# Substitutions in an antibody Fv directed at a THUMP domain

The target is the THUMP domain of ribosomal RNA large subunit methyltransferase K/L from Psychromonas ingrahamii.

Target sequence: QGYKVCLWSRFASRVLLKLSEFKVLDSMDLYLGCSNIPWETHFDVDKTFSIDFSGTNDEIRNTQFGALKIKDAIVDRFRKHFDERPNVQKRDADIRFNGRLWKDKATIYLDL

Starting Fv, numbered sequentially along each chain: VH: QVQLVQSGAEVKKPGASVKVSCKASGYTFTSVLINWMRQAPGQGLEWMGWINPKKDKPTYADKFQGRVTFTLDTSISTAYMELSRLRSDDTAVYYCARLSYTVLVLAYWGQGTLVTVSS VL: DVVMTQSPLSLPVTLGQPASISCRSSQSLSKGSTFDYLHWYLQKPGQSPQLLIYLVSRRASGVPDRFSGSGSGTDFTLKISRVEAEDVGVYYCMQDFQPPYTFGQGTKLEIK

In silico complex, binder last:
């Protein structure tokens, strides 16, 4: 059937801008690596954001847990650097981020 | 490389004001909050508040609200803490500090400024 | 305000012996599945505080492995496996979970 090809073509038009990559062995590494990203240069604190996360390793065994750690890093950076807090919105967020974990490397993208 | 250098010790009488400076170097001054703490002789550390140097926006601990003012001079990368209506129990070493980007915890502290309030 | 309570307040220790310092917070220092925002500082005589342990158990740069931290929720412990002369000073636990940031009363470690 042609439906598989059409769905693939539609998903393949997605554009991702790489923001950072770093070594990750455990959840603390993911959190600290993400907290070093200058999130405030990518979106204003009054915008909502969401995070898709894919991949696992021996220590980060759940993709929702990975997404939570990236969310914590974003919120903590705004809070501790600027005394501000952006809001997470699971659907129709103003800004979408994507995290991918492969073996010992996380790569963080802005979903354009 | 990050450095916070504070002004020298001061002796004040009760009722006076004191203004302590904290000059920052080795980083972009507006990129992170400047925190202020104090430590009375033989006592523990007490957080006084912070200032957001990007927005020039202070936040004060309730205990100091109304007596402390945090200000900035971004042209010389300097933060100031002014404490008014000084009392003898304001005698303390005053510290500025900022977080470390790599661990997101207060890790860079000024050398401290002793303020002595005596009649 | 989050109250941080340390014990003991005075800790005389023989060189080479272990030391243990307890810190209790008046409320949880975490947000669900994130890390506990509990840190340890050492203030050596005549010096500014220096970061020793962050996020409960991570040693700051240059801190020897004889220092370790543990705990969760409201109960935290700093341990020194073998006390050395350079370890003399006042140890503080500190929370940056929420402002006002608060410190324990301090534990003065001395060689007896």
């Amino acid at each position: 059937q042609g439906y598989k090809v059409c769905l693939w073509s539609r998903f393949a038009s997605r554009v991702l801008l790489k923001l950072s990559e770093f070594k990750v062995l455990d959840s603390m590494d993911l959190y600290l690596g993400c907290s070093n990203i200058p999130w405030e240069t990518h979106f204003d604190v009054d915008k909502t954001f969401s995070i898709d996360f894919s991949g696992t390793n021996d220590e980060i065994r759940n993709t929702q847990f990975g997404a939570l750690k990236i969310k914590d890093a974003i919120v903590d950076r705004f809070r501790k650097h600027f005394d501000e807090r952006p809001n997470v919105q699971k659907r129709d967020a103003d800004i979408r981020f994507n995290g991918r974990l492969w073996k010992d490397k996380a790569t963080i993208y802005l979903d354009l | 490389q990050v450095q916070l250098v504070q002004s020298g010790a001061e002796v004040k009488k009760p009722g006076a004001s004191v203004k302590v400076s904290c000059k920052a170097s080795g980083y972009t001054f507006t990129s992170v909050l400047i925190n202020w703490m104090r430590q009375a002789p033989g006592q523990g550390l007490e957080w006084m508040g912070w200032i957001n140097p990007k927005k020039d926006k202070p936040t004060y601990a309730d205990k100091f609200q109304g007596r402390v003012t945090f200000t900035l001079d971004t042209s010389i990368s300097t933060a100031y803490m002014e404490l008014s209506r000084l009392r003898s129990d304001d005698t303390a070493v005053y510290y500025c500090a900022r977080l470390s980007y790599t661990v997101l915890v207060l890790a860079y502290w000024g050398q401290g400024t002793l303020v002595t309030v005596s009649s | 305000d989050v109250v941080m309570t340390q014990s003991p307040l005075s800790l005389p220790v023989t060189l080479g012996q272990p030391a243990s310092i307890s810190c209790r917070s008046s409320q949880s220092l975490s947000k669900g599945s994130t890390f506990d925002y509990l840190h340890w500082y050492l203030q050596k005589p005549g010096q500014s505080p220096q970061l020793l342990i962050y996020l409960v158990s991570r040693r700051a740069s240059g801190v020897p492995d004889r220092f370790s931290g543990s705990g969760s929720g409201t109960d935290f412990t700093l341990k020194i496996s073998r006390v050395e002369a350079e370890d003399v000073g006042v140890y503080y636990c500190m929370q940056d979970f929420q402002p006002p940031y608060t410190f324990g009363q301090g534990t003065k470690l001395e060689i007896k």

All structures and binding effects, however plausible, are computed rather than measured.

## Trial 1

The starting Fv, the first reference, receives three substitutions: VH valine 32 to histidine, leucine 99 to arginine and threonine 102 to serine. VH Val32 rests on target His81, VH Leu99 on target Lys80 and His81, and VH Thr102 grazes target Leu32 and Asn36. For this variant, predicted affinity holds steady.

VH Ser102 gains a backbone hydrogen bond to target Ser35, but VH Arg99 puts positive charge beside target Lys80, and VH Leu33 and Leu104 lose backbone hydrogen bonds. Gains and losses may cancel.

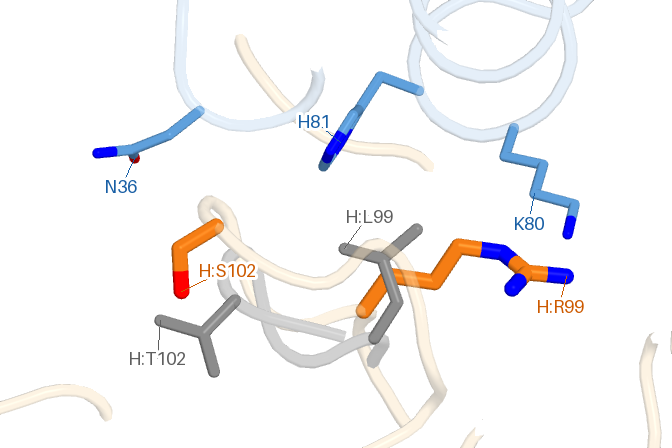
VH leucine 99 to arginine and threonine 102 to serine (old side chains gray, new orange), with target Asn36, Lys80 and His81 (blue). Only one of the repeated predictions is pictured each time, with dashes for its possible hydrogen bonds; the discussion ignores those that don't recur across predictions.

## Trial 2

The substitutions are VH tyrosine 101 to aspartate, VH threonine 102 to asparagine and VL threonine 34 to serine. The tyrosine lies against target His81, while both threonines make only glancing contact. All told, the variant is predicted to bind more strongly, and it becomes the reference.

All three new residues merely brush the target, so the contacts do not explain the gain.

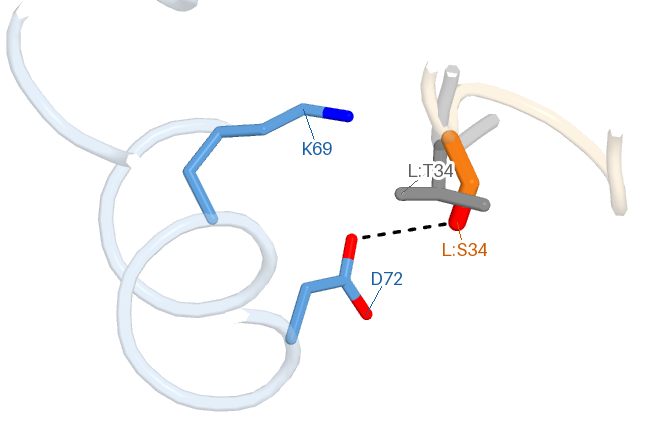
VL threonine 34 to serine, with target Lys69 and Asp72.

## Trial 3

VL leucine 55, which sits against target Met28 and Tyr31, changes to isoleucine. Should the binder carry this substitution, its affinity is expected to stay level.

The isomer keeps both contacts, suggesting that either shape suits this hydrophobic patch, although VL Arg58 loses its contacts with target Asp26 and Met28.

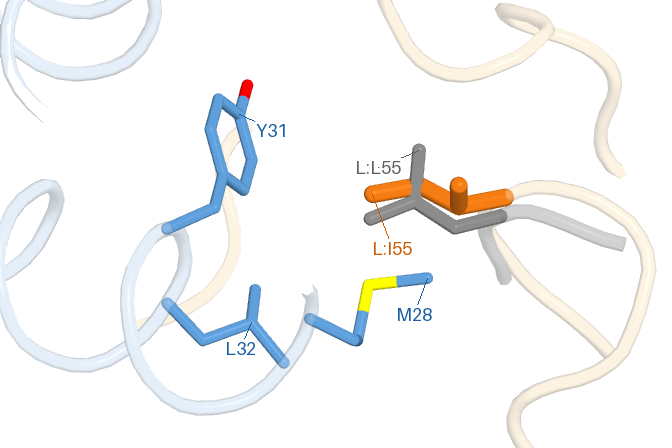
VL leucine 55 to isoleucine, with target Met28, Tyr31 and Leu32.

## Trial 4

The binder is altered by VH leucine 33 to tyrosine, VL leucine 55 to isoleucine and VL tyrosine 101 to glutamate. VH Leu33 spans target Lys80 through Asp83, hydrogen bonding backbone to backbone with His81; VL Leu55 meets target Met28 and Tyr31; VL Tyr101 skims target Arg79 and Lys80. The modelled grip is greatly loosened.

No reliable bound structure emerges. Because the isoleucine is tolerated alone, suspicion falls on the other two substitutions.

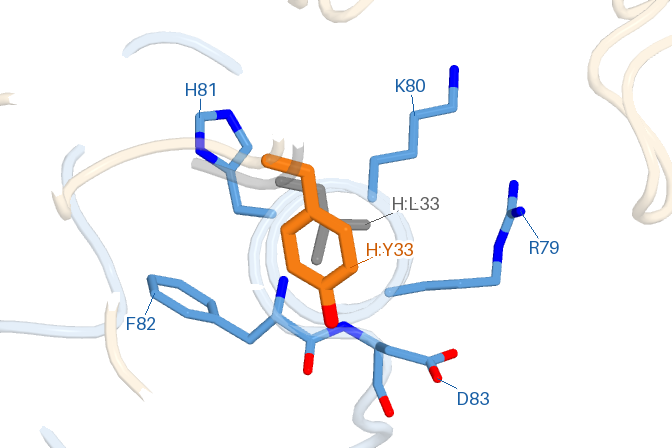
VH leucine 33 to tyrosine, with target Arg79 through Asp83.

## Trial 5

VL leucine 29 changes to tyrosine, glutamine 98 to glycine and proline 100 to leucine. None of the original residues touches the target consistently. For this variant, computed affinity is essentially unchanged.

Of the three, only VL Leu100 reaches the target, just grazing Arg79, so these positions probably contribute little.

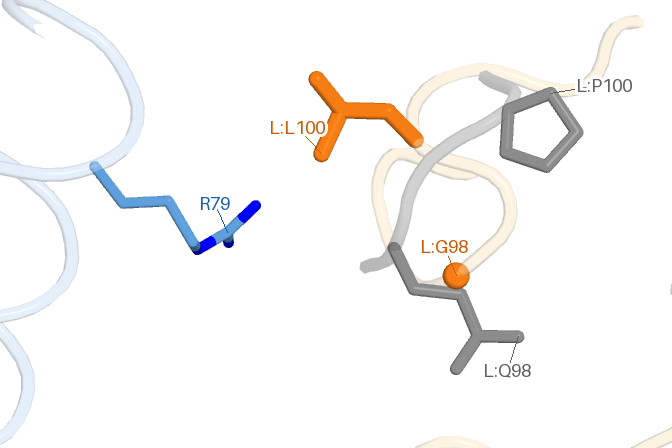
VL proline 100 to leucine and glutamine 98 to glycine, with target Arg79 and the old binder superimposed on the new pose.

## Trial 6

This trial combines VH asparagine 102 to aspartate, VH valine 103 to isoleucine and VL serine 34 to threonine. The VH pair lightly touches the target helix around Leu32, and the serine brushes target Lys69 and Asp72. Overall, the variant is predicted to bind no differently.

VL Thr34 hydrogen bonds to target Lys69 and Asp72, and VH Asp102 makes a backbone hydrogen bond with target Ser35. Bonds lost elsewhere, to target His81 and Asp83, may offset these.

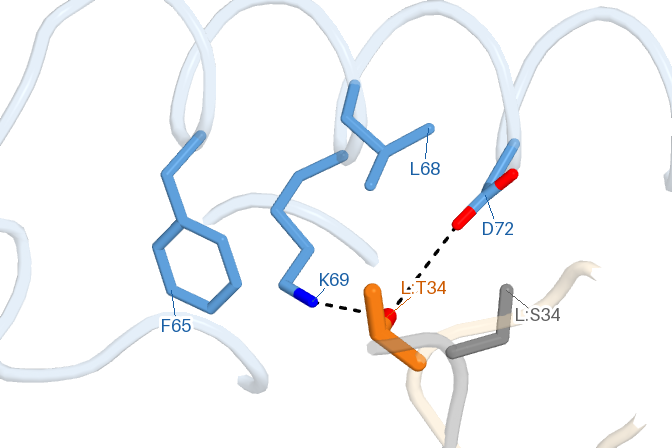
VL serine 34 to threonine, with target Phe65, Leu68, Lys69 and Asp72.

## Trial 7

VH asparagine 102, which skims target Leu32, Ser35 and Asn36, changes to aspartate. Should the binder carry this alone, its predicted affinity will hold steady.

Aspartate makes the same faint contacts, and its charge apparently finds no partner.

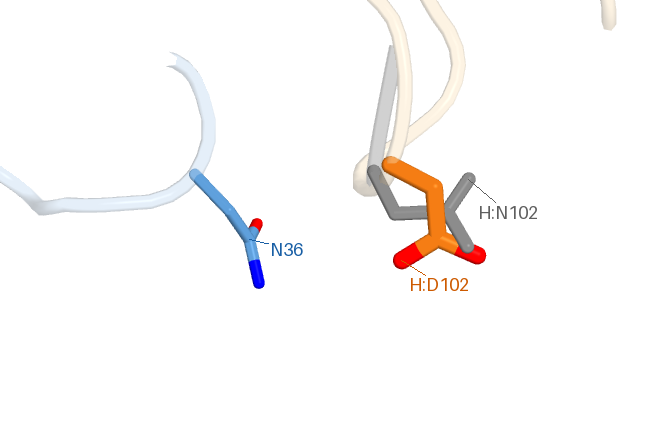
VH asparagine 102 to aspartate, with target Asn36.

## Trial 8

The binder is altered by VH asparagine 52 to methionine and VL tyrosine 37 to lysine. The asparagine hydrogen bonds to the backbone of target Phe82; the tyrosine lies against target Asp76 and hydrogen bonds to it. The predicted grip is slightly tightened, and this variant becomes the reference.

VH Met52 rests on target Phe82, and VL Lys37 forms a salt bridge with target Asp76. Either the nonpolar contact or the charge pairing could account for the gain.

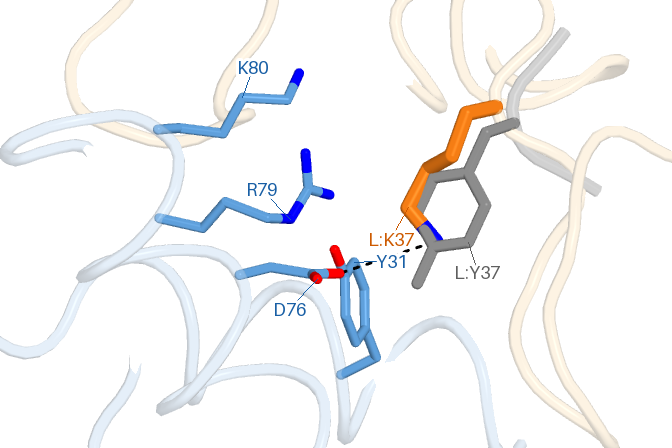
VL tyrosine 37 to lysine, with target Tyr31, Asp76, Arg79 and Lys80.

## Trial 9

VH valine 32 changes to serine, threonine 59 to tyrosine and leucine 104 to tryptophan. The valine contacts target His81, the threonine grazes target Asp83, and the leucine nestles among target Ser35, Asp76 and Arg77, with a backbone hydrogen bond to Lys80. For this variant, predicted affinity declines.

VH Tyr59 leans on target Asp83 and VH Trp104 reaches more residues, but the bond to target Lys80 disappears and VH Ser32 disengages. Added bulk may unsettle the fit, though no single cause is isolated.

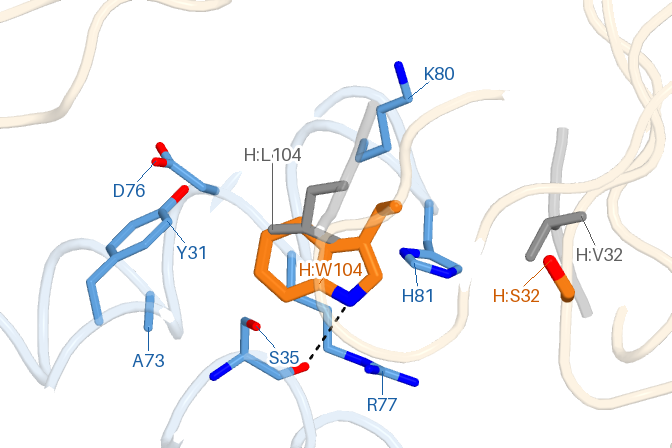
VH leucine 104 to tryptophan and valine 32 to serine, with target residues including Ser35, Asp76, Lys80 and His81.

## Trial 10

The substitutions are VH leucine 33 to tyrosine, VH leucine 99 to threonine and VL tyrosine 101 to glutamate. Both leucines contact target Lys80, which VL Tyr101 only brushes, and VH Leu33 also meets target His81. All told, the variant is expected to bind more weakly.

VL Glu101 forms a salt bridge with target Lys80, but VH Tyr33 and Thr99 no longer fit closely against that lysine. The charge pair seemingly cannot replace the lost nonpolar contact.

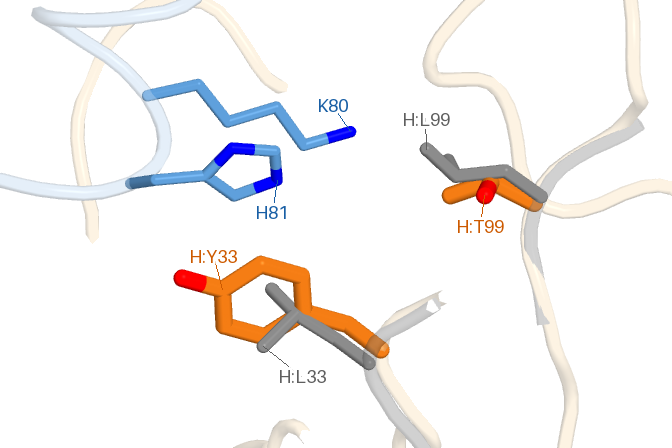
VH leucine 33 to tyrosine and leucine 99 to threonine, with target Lys80 and His81 and the old binder superimposed on the new pose.

## Trial 11

VH leucine 104, lodged against target Ser35, Asp76 and Arg77, changes to glutamine. With this substitution, affinity is predicted to stay about the same.

Glutamine keeps the backbone hydrogen bond to target Lys80 and adds a hydrogen bond to target His81, perhaps compensating for lost packing.

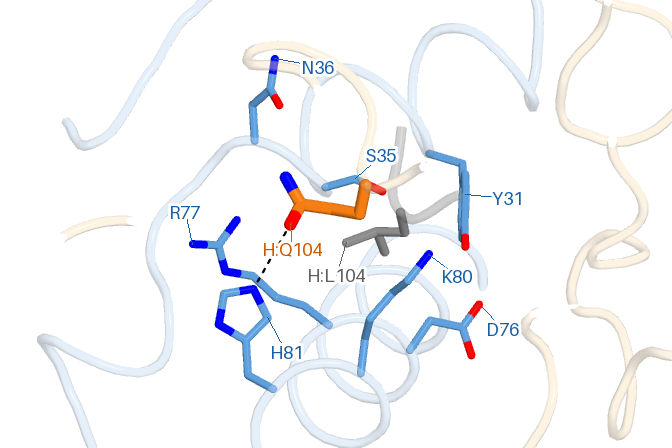
VH leucine 104 to glutamine, with target residues including Ser35, Arg77, Lys80 and His81.

## Trial 12

The binder is altered by VH leucine 99 to valine, at a position in contact with target Lys80. Its modelled grip is thereby greatly tightened, and the variant becomes the reference.

Valine keeps that contact, while VH Ser31 regains a backbone hydrogen bond to target His81 and VH Leu33 again reaches target Asp83. A shorter side chain that remains nonpolar probably lets the neighboring loop settle against the target.

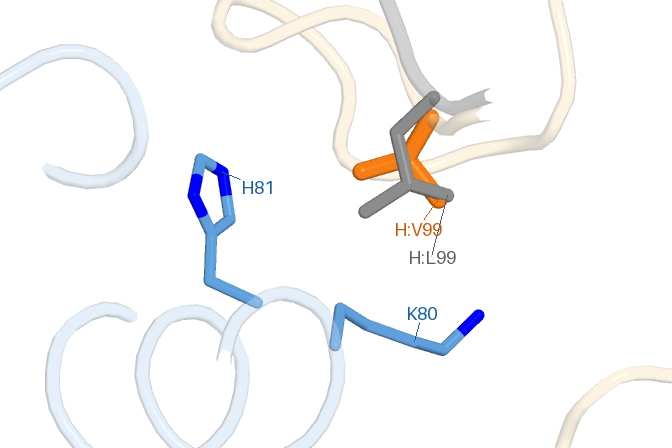
VH leucine 99 to valine, with target Lys80 and His81.

## Trial 13

VH asparagine 102 and VL serine 34 both return to threonine. The asparagine now contacts target Asn36 and has a backbone hydrogen bond with Ser35; the serine grazes target Lys69 and Asp72. For this variant, computed affinity holds steady.

The backbone bond survives. Since undoing these two substitutions costs little, the gain in trial 2 probably comes from replacing VH Tyr101.

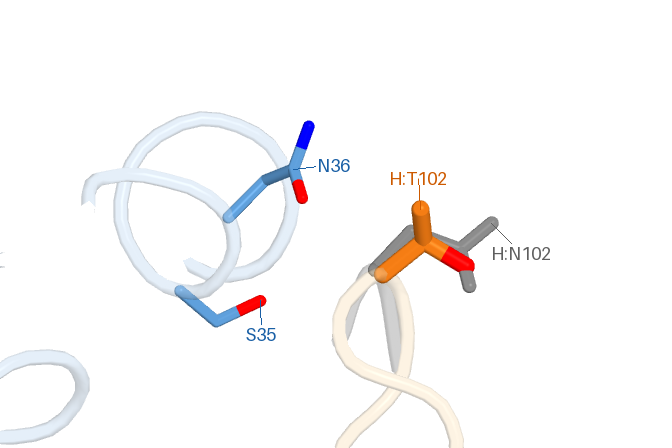
VH asparagine 102 to threonine, with target Ser35 and Asn36.

## Trial 14

VH asparagine 102 changes to aspartate, VL serine 33 to asparagine and VL phenylalanine 97 to tyrosine. The originals make backbone hydrogen bonds with target Ser35, Lys69 and Arg79, respectively. On balance, the variant is predicted to bind no differently.

The first two bonds persist. VL Asn33 adds contact with target Phe65 while VL Tyr97 loses the third bond, possibly an even exchange.

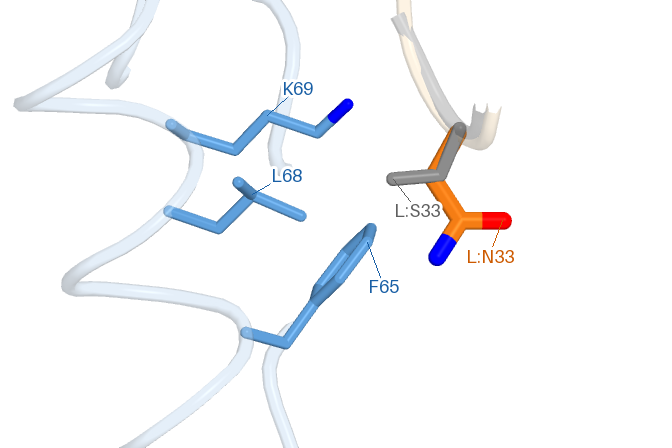
VL serine 33 to asparagine, with target Phe65, Leu68 and Lys69.

## Trial 15

VH methionine 52, resting on target Phe82, changes to asparagine, and VH asparagine 102, touching target Ser35 and Asn36, to aspartate. Should the binder carry both, its affinity is expected to remain level.

VH Asn52 hydrogen bonds to the backbone of target Phe82, and VH Asp102 retains the bond with target Ser35, so both sites appear to stay engaged.

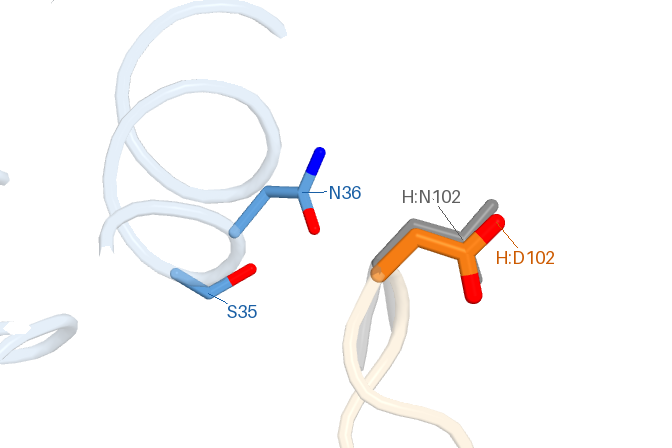
VH asparagine 102 to aspartate, with target Ser35 and Asn36.

## Trial 16

The binder is altered only by VH methionine 52 to asparagine, at the contact with target Phe82. Its predicted grip stays as it was.

A hydrogen bond to that residue's backbone apparently serves as well as packing, which points to VL Lys37 as the likelier source of the slight gain in trial 8.

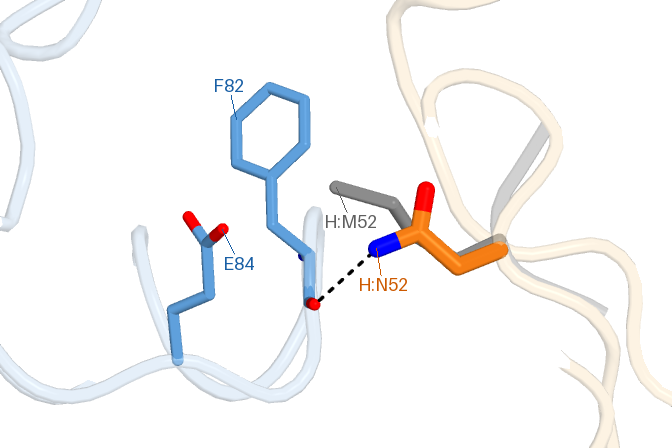
VH methionine 52 to asparagine, with target Phe82 and Glu84.

## Trial 17

VH aspartate 101, in faint contact with target Ser35, Asn36, Arg77 and His81, changes to threonine. For this variant, predicted affinity is about the same.

Threonine contacts target Asn36 and hydrogen bonds to target His81, while VH Ser31 loses its own bond to that histidine. Negative charge thus seems unnecessary here.

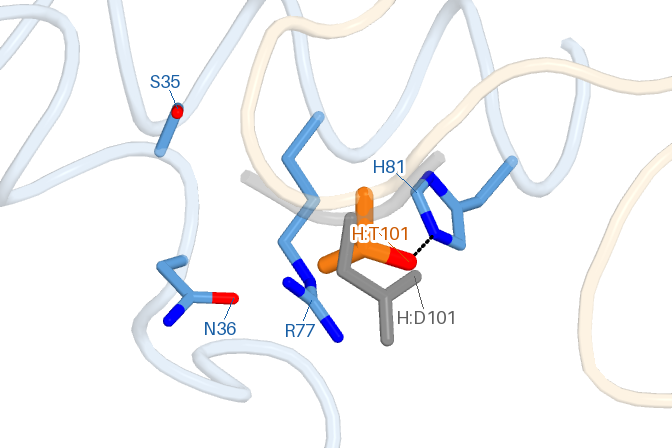
VH aspartate 101 to threonine, with target Ser35, Asn36, Arg77 and His81.

## What the predictions favor

The best design is the variant from trial 12, predicted to bind far more strongly than the start. It carries VH Met52, Val99, Asp101 and Asn102, with VL Ser34 and Lys37.

Final Fv: VH: QVQLVQSGAEVKKPGASVKVSCKASGYTFTSVLINWMRQAPGQGLEWMGWIMPKKDKPTYADKFQGRVTFTLDTSISTAYMELSRLRSDDTAVYYCARVSDNVLVLAYWGQGTLVTVSS VL: DVVMTQSPLSLPVTLGQPASISCRSSQSLSKGSSFDKLHWYLQKPGQSPQLLIYLVSRRASGVPDRFSGSGSGTDFTLKISRVEAEDVGVYYCMQDFQPPYTFGQGTKLEIK

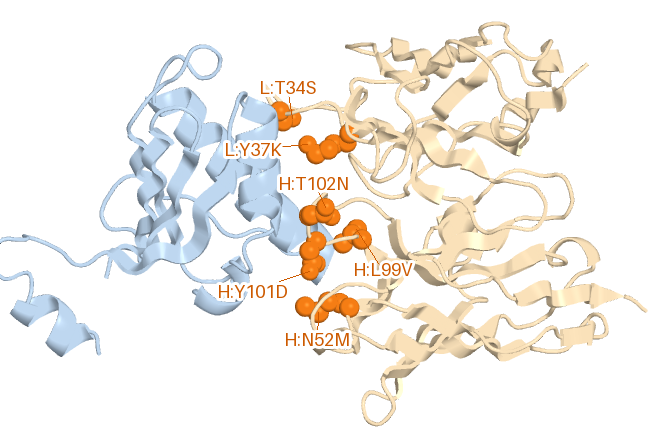
The final complex, with the target pale blue, the binder pale orange and side chains that differ from the start as orange spheres.

The predictions favor compact nonpolar side chains around target Lys80 and His81, most clearly valine at VH 99, alongside VH Val32 and Leu33. Backbone hydrogen bonds involving VH 31, 33 and 104 secure this end of the target helix, while VH Trp50 and Lys55 engage target Asp83 and Glu84. A small polar residue appears preferable to tyrosine at VH 101.

VL supplies complementary charges: its Lys37 pairs with target Asp76, its Asp96 with target Lys80, and its Arg58 with target Asp26 and Asp29. VL Phe35 and leucine or isoleucine at VL 55 cover target Met28 and Tyr31. VH 52, VH 102 and VL 34 tolerate the alternatives tried.

The predictions disfavor VH Tyr33 together with VL Glu101, and VH Trp104 together with VH Ser32 and Tyr59, although none is tested alone. Both combinations suggest avoiding large aromatic replacements that disturb the close fit around target Lys80 and His81.